# A nanobody against a WW domain-containing protein

A tryptophan lies among the greasy side chains of the target's strands, with glutamates on a loop elsewhere in the site. The target is a WW domain-containing protein from the Bacteroidota/Chlorobiota group, and the binder is a nanobody. All structures and binding outcomes here are computed, not measured.

Target sequence: MKKILHLLAILAFCSSYSQDWKMLFESEMGTYYYKPNTDETAWVKIVSNKTEYYPSKTSTQTKTVDGHKTILWKFNCRSRKLGIIKSTTYSKNGKVLESFSENEILVEMDYVNPDSIGEELLNYFCTSE

Starting nanobody: QVQLQESGGGLVQPGGSLRLSCTASESISSFRYMGWYRQISGKERELVARIRSRTGSTDYSDSVKGRFTITRDNTKNTVYLQMNSLKRGDTAVYYCNAEKMKDFSYEKIWGQGTQVTVSS

In silico complex, binder last:
């Protein structure tokens, strides 16, 4: 009984790591999904019919599409900071519209604002331990 | 809502100098990058110089290396572009640019631009 329950918990955890996005919440910005990564990083996917992206490095304005973003967050629970390691924007059909990544060591970390979406994400990242 | 205010553009003869200033409405230490792009008439906007907030490292386009210098003053939330040995090919609208994390990405913030004209 306990060994079977332990095995089922391990299988569920592995499944979350490989394929499954967990829905977190909805906002004006879209529907937020979570996938764990490391002790200090996590994936978030944001699905929206008004997903914004910059079509080039020098674009002055964003374009809007029905699509999604996947973001690899770096987080620090003690200092309550977030930073973006990687971000990719996709069209509805899976075409990459914008992408950037950063060396994890060089990521700019900043404090989350009270009552922001960033604070809600950080609270989730830090309580899922 | 970050605002960028540029100044210092104008008319100058070849070989002359100008200093551009860009002041941000908030602390520039929180930006990922801050710097200058330019748009030469009929061409795409291109990087001129930028500074990375975390490291202080600078990037210059090959066309301006050795002639232009980007610096910053965090106490005034200002970056400067010292432009020396100006050439007619430097004639352009110069735009201040900053990158700051907003929600899910780096937001690109642009100034209104300042005209630099190098002509005899």
């Amino acid at each position: 009984m306990k060994k079977i329950l332990h095995l089922l918990a391990i299988l569920a955890f592995c499944s979350s790591y490989s394929q499954d996005w967990k829905m977190l919440f909805e906002s004006e910005m879209g529907t937020y999904y979570y996938k764990p990564n490391t002790d200090e990083t996590a994936w978030v996917k944001i699905v929206s019919n008004k997903t914004e992206y910059y079509p080039s490095k020098t674009s002055t304005q964003t374009k809007t599409v029905d699509g999604h973003k996947t973001i690899l967050w770096k987080f620090n629970c003690r200092s309550r900071k977030l930073g973006i390691i990687k971000s990719t924007t996709y069209s509805k059909n899976g075409k990459v519209l914008e992408s950037f990544s950063e060396n994890e060591i060089l990521v700019e970390m900043d404090y989350v604002n009270p009552d922001s979406i960033g604070e809600e994400l950080l609270n989730y990242f830090c309580t899922s331990e | 809502q970050v605002q960028l205010q540029e100044s210092g553009g104008g008319l100058v003869q070849p070989g002359g100098s100008l200093r551009l200033s860009c002041t941000a409405s908030e602390s520039i230490s929180s930006f990922r990058y801050m710097g200058w792009y330019r748009q030469i008439s009929g061409k795409e906007r291109e990087l001129v110089a930028r500074i990375r907030s975390r490291t202080g490292s600078t990037d210059y386009s090959d066309s301006v290396k050795g002639r232009f210098t980007i610096t910053r003053d965090n106490t005034k939330n200002t970056v400067y572009l010292q432009m020396n040995s100006l050439k007619r090919g430097d004639t352009a609208v110069y735009y201040c640019n900053a990158e700051k994390m907003k929600d899910f990405s780096y937001e690109k913030i642009w100034g209104q631009g300042t005209q630099v004209t190098v002509s005899s």

Numbering runs sequentially along each chain, with no antibody scheme. Each trial edits the best design so far and is compared with it.

## The CDR2 and CDR3 loops

What does R to V at position 52, in CDR2, do to predicted affinity?

Result: Lowers it. The binder's R52 forms salt bridges with target E102 and E108 and a hydrogen bond to the L106 backbone. Valine can do neither, which probably explains why the variant has no reliable pose.

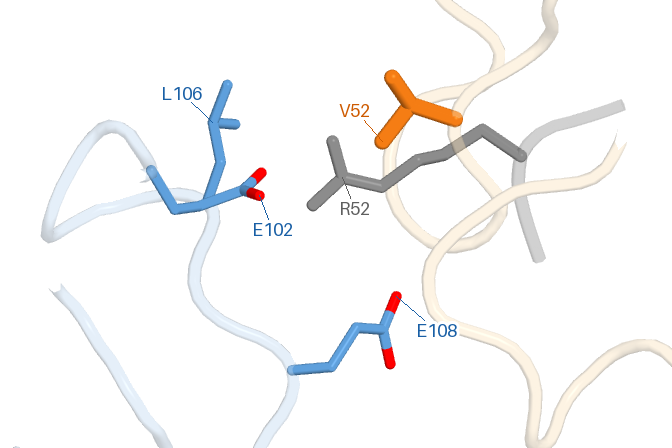
R to V at position 52 near target E102, L106 and E108, with the old side chain gray, the new one orange and the target blue. Dashes in these pictures mark polar contacts in a single prediction; some don't hold up in repeat predictions, and the text doesn't count them.

Is the variant with F to L at position 104, in CDR3, predicted to bind more strongly or more weakly?

Result: Neither; it is about on par. Phenylalanine lies against target M29, Y32, I46, I71 and I117. Leucine trades M29 and I71 for W73, suggesting that this greasy patch accepts either shape. F104 stays.

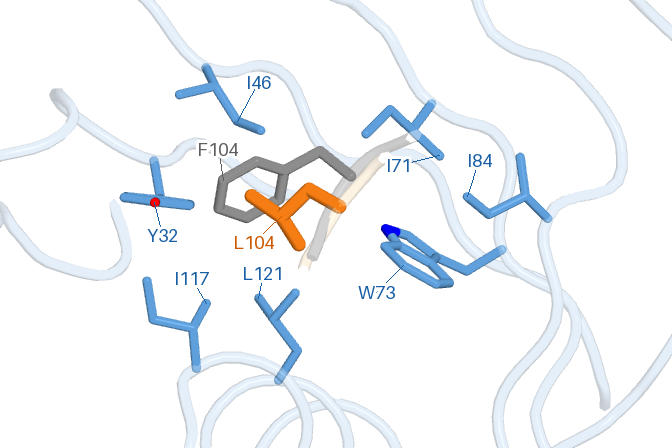
F to L at position 104, with target Y32, I46, I71, W73 and I117.

Does K to V at position 108, in CDR3, raise, lower or preserve predicted binding?

Result: Lowers it. The binder's lysine rests against target Y54 and K57, hydrogen bonding to Y54 through its own backbone and to the backbone of K57. With valine, the binder's placement becomes uncertain. A short side chain that branches beside the backbone may fit poorly here.

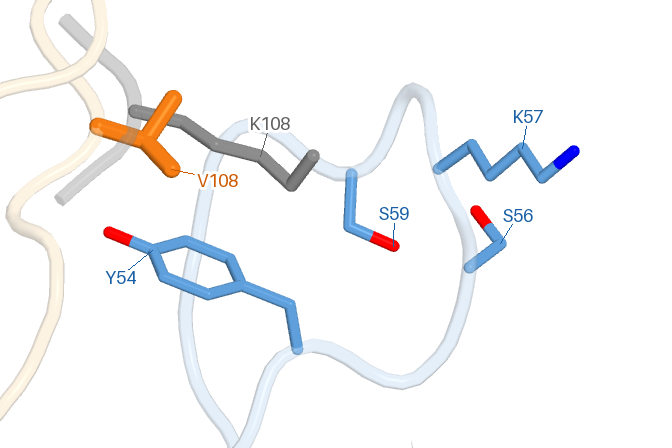
K to V at position 108, with target Y54, S56, K57 and S59.

What does S to Y at position 53, in CDR2, do to predicted affinity?

Result: Nothing meaningful. Serine only grazes target E108, and tyrosine finds no lasting partner, so the ring seems to add little. S53 stays.

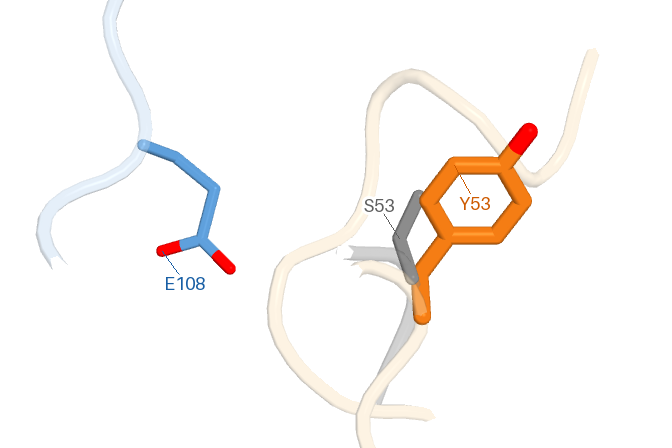
S to Y at position 53, with target E108.

Is the variant with S to G at position 105, in CDR3, a stronger or weaker binder in the model?

Result: Stronger, and the edit is kept. Serine brushes target I84 and F100, while glycine brushes I71 and I84. Elsewhere, binder S30 gains a hydrogen bond to target D110 and binder D103 meets I117, though F104 leaves Y32, I46 and I117. Glycine's flexibility may let the binder settle differently.

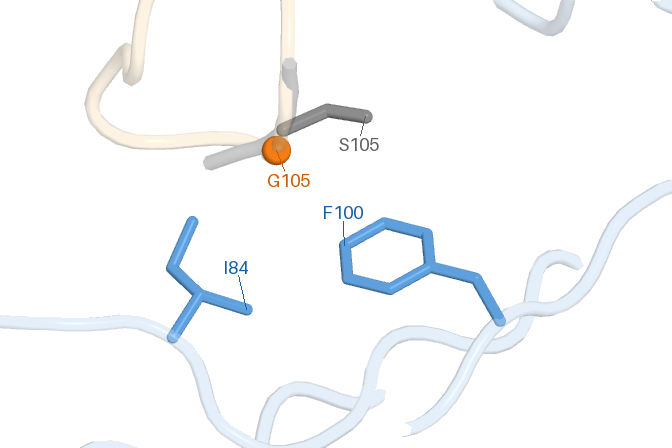
S to G at position 105, with target I84 and F100.

Does R to S at position 54, in CDR2, raise, lower or preserve predicted binding?

Result: Raises it, and the edit is carried forward. Arginine lies against target L106 and E108 and hydrogen bonds to the I105 backbone. Serine keeps the backbone bond to E108, adds a side-chain bond to it, and bonds to the L106 backbone. A small hydroxyl appears to suit this close approach.

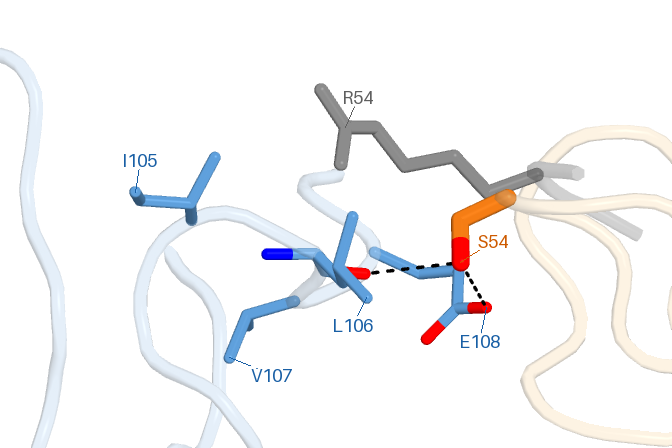
R to S at position 54, with target I105, L106, V107 and E108.

## Around the target's acidic residues

What does R to Y at position 32, in CDR1, do to predicted affinity?

Result: Lowers it sharply. The binder's R32 leans on target F100 and forms a salt bridge with E102. The tyrosine variant cannot be placed with confidence, plausibly because a neutral ring cannot replace that charge pairing.

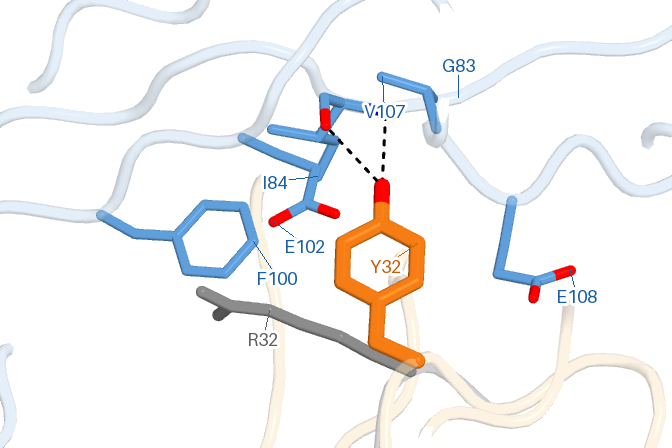
R to Y at position 32, with target I84, F100, E102 and E108.

Is the variant with S to F at position 30, in CDR1, expected to bind more strongly or more weakly?

Result: Neither; it is about level. Serine touches target D110 and hydrogen bonds to it. Phenylalanine keeps only the touch, so that bond seems dispensable. S30 stays.

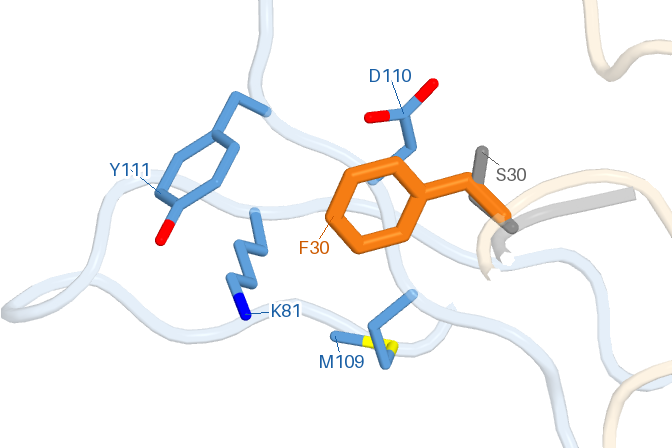
S to F at position 30, with target K81, M109, D110 and Y111.

Does R to H at position 52 raise, lower or preserve predicted binding?

Result: Lowers it. Arginine's salt bridges to target E102 and E108 give way to a hydrogen bond with E102, and binder S30 loses its bond to D110. Histidine is shorter and mostly neutral, so, like valine, it probably cannot serve both glutamates.

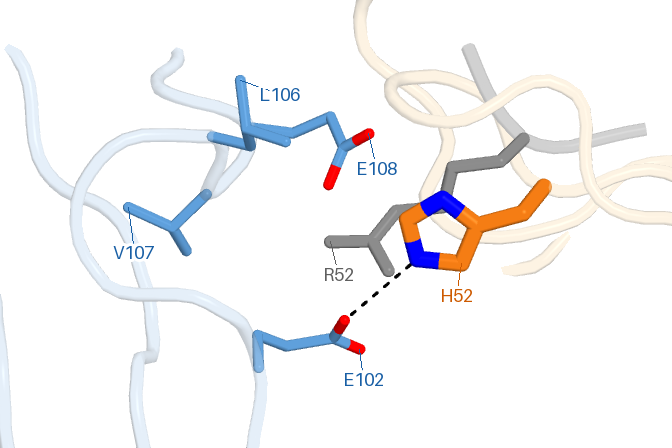
R to H at position 52, with target E102, L106 and E108.

## The strand face and its margins

What does Y to W at position 106, in CDR3, do to predicted affinity?

Result: It holds steady. Both rings sit against target I84 and F100, which apparently accept either. A new hydrogen bond from binder D103 to target Y32 brings no clear benefit, and the tyrosine stays.

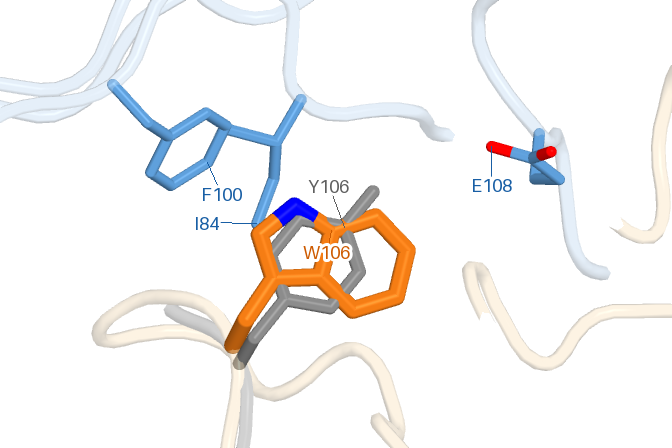
Y to W at position 106, with target I84, F100 and E108.

Is the variant with R to W at position 32 a stronger or weaker binder in the model?

Result: Far weaker. Arginine's contacts with target F100 and E102 give way to no dependable pose. As with tyrosine, the likely cause is lost charge, though ring bulk may contribute.

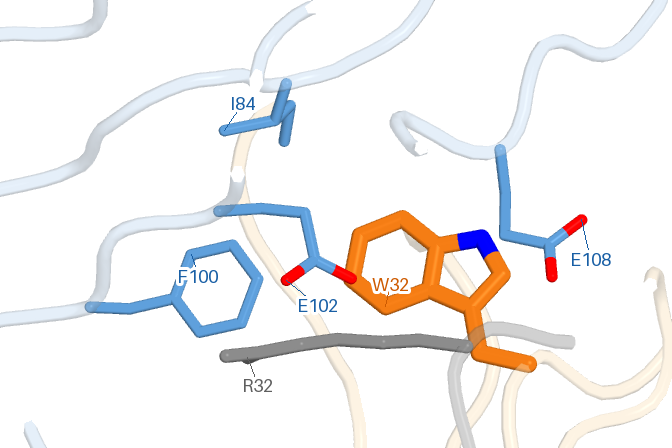
R to W at position 32, with target I84, F100, E102 and E108.

Does S to R at position 30 raise, lower or preserve predicted binding?

Result: Lowers it. A salt bridge replaces serine's hydrogen bond to target D110, but binder R52, T55 and R45 lose packing against target E108, L106 and T60, respectively. Making room for the new pair may disturb the fit elsewhere.

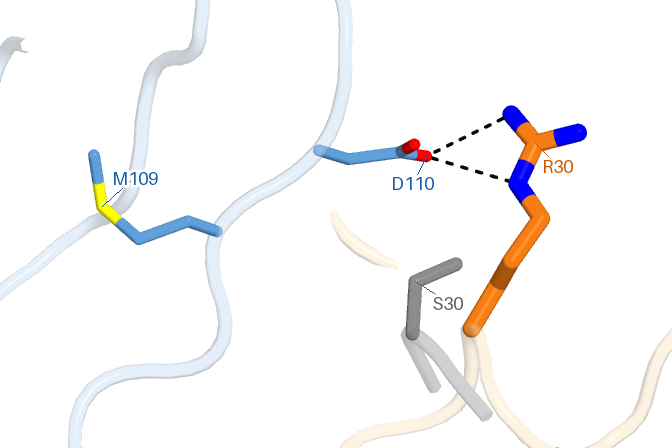
S to R at position 30, with target M109 and D110.

What does D to E at position 103, in CDR3, do to predicted affinity?

Result: Very little. Both acids touch target I117. The longer glutamate drops aspartate's hydrogen bond to the G118 backbone, which seems to matter little. D103 stays.

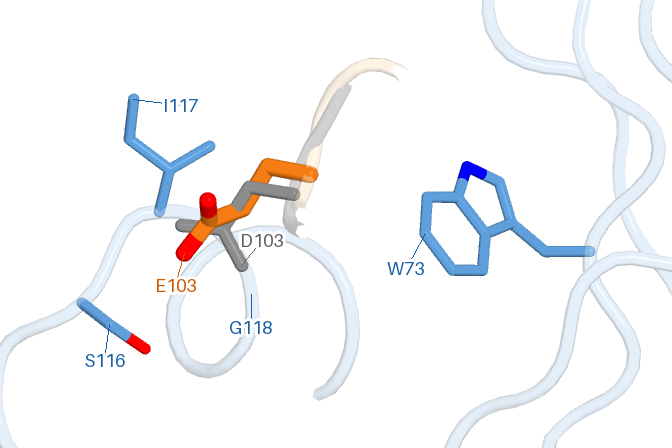
D to E at position 103, with target W73, S116, I117 and G118.

## The target's loops

Is the variant with K to L at position 108 predicted to bind more strongly or more weakly?

Result: More strongly, and the edit is kept. Leucine retains the backbone bond and packing with target Y54, and rests against K57 instead of hydrogen bonding to its backbone. Framework R45 and W110 gain contact with target T58. Leucine removes a positive charge near K57, but so does valine, so its longer reach and later branch point probably matter.

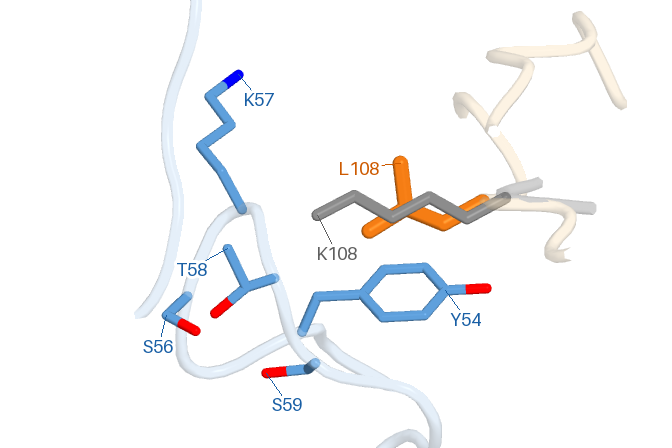
K to L at position 108, with target Y54, S56, K57, T58 and S59.

Does S to Y at position 54 raise, lower or preserve predicted binding?

Result: Lowers it. Tyrosine still touches target E108 but loses all of serine's hydrogen bonds to E108 and the L106 backbone. Like arginine, it may be too large to nestle in as serine does. S54 stays.

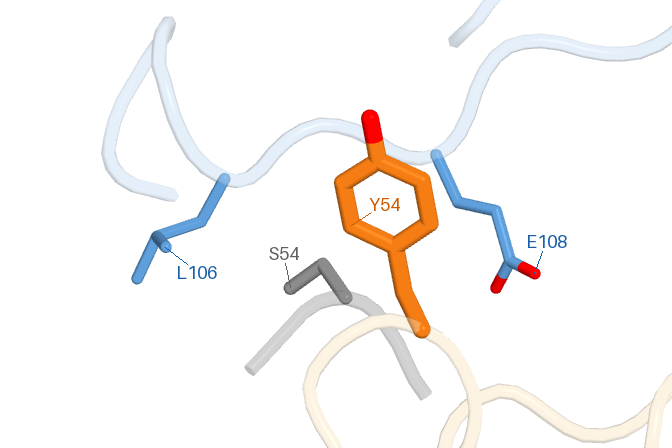
S to Y at position 54, with target L106 and E108.

## What the target wants

The best design combines S to G at position 105, R to S at position 54 and K to L at position 108. It is predicted to bind far better than the starting nanobody, with moderate confidence in the modelled interface.

Final nanobody: QVQLQESGGGLVQPGGSLRLSCTASESISSFRYMGWYRQISGKERELVARIRSSTGSTDYSDSVKGRFTITRDNTKNTVYLQMNSLKRGDTAVYYCNAEKMKDFGYELIWGQGTQVTVSS

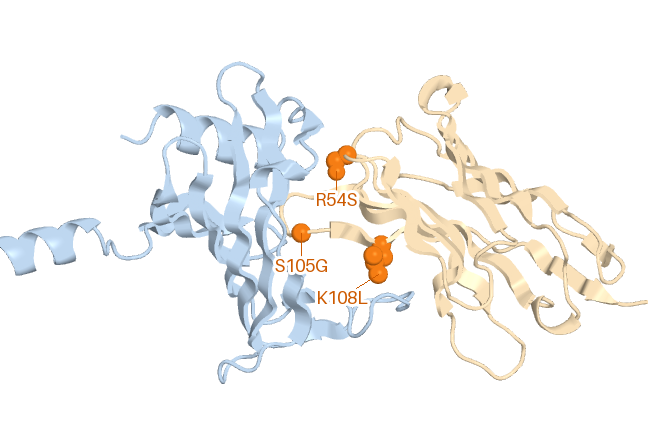
The final complex, with the target pale blue, the binder pale orange and side chains that differ from the start as orange spheres.

The predictions favor arginine at binder positions 32 and 52, both pairing with target E102 and the latter also with E108. They favor a small hydrogen-bonding serine at 54 beside target L106 and E108, glycine at 105, and leucine at 108 against target Y54 and K57.

Hydrophobic side chains cover the strands, with binder M101, never varied, on target W73 and I84, and binder Y106 on I84 and F100. Positions 53, 103, 104 and 106 tolerate the substitutions tried, without clear gain.

The predictions argue against aromatic rings at binder position 32, valine or histidine at 52, tyrosine at 54 and valine at 108. They also disfavor arginine at 30, even though it makes a salt bridge.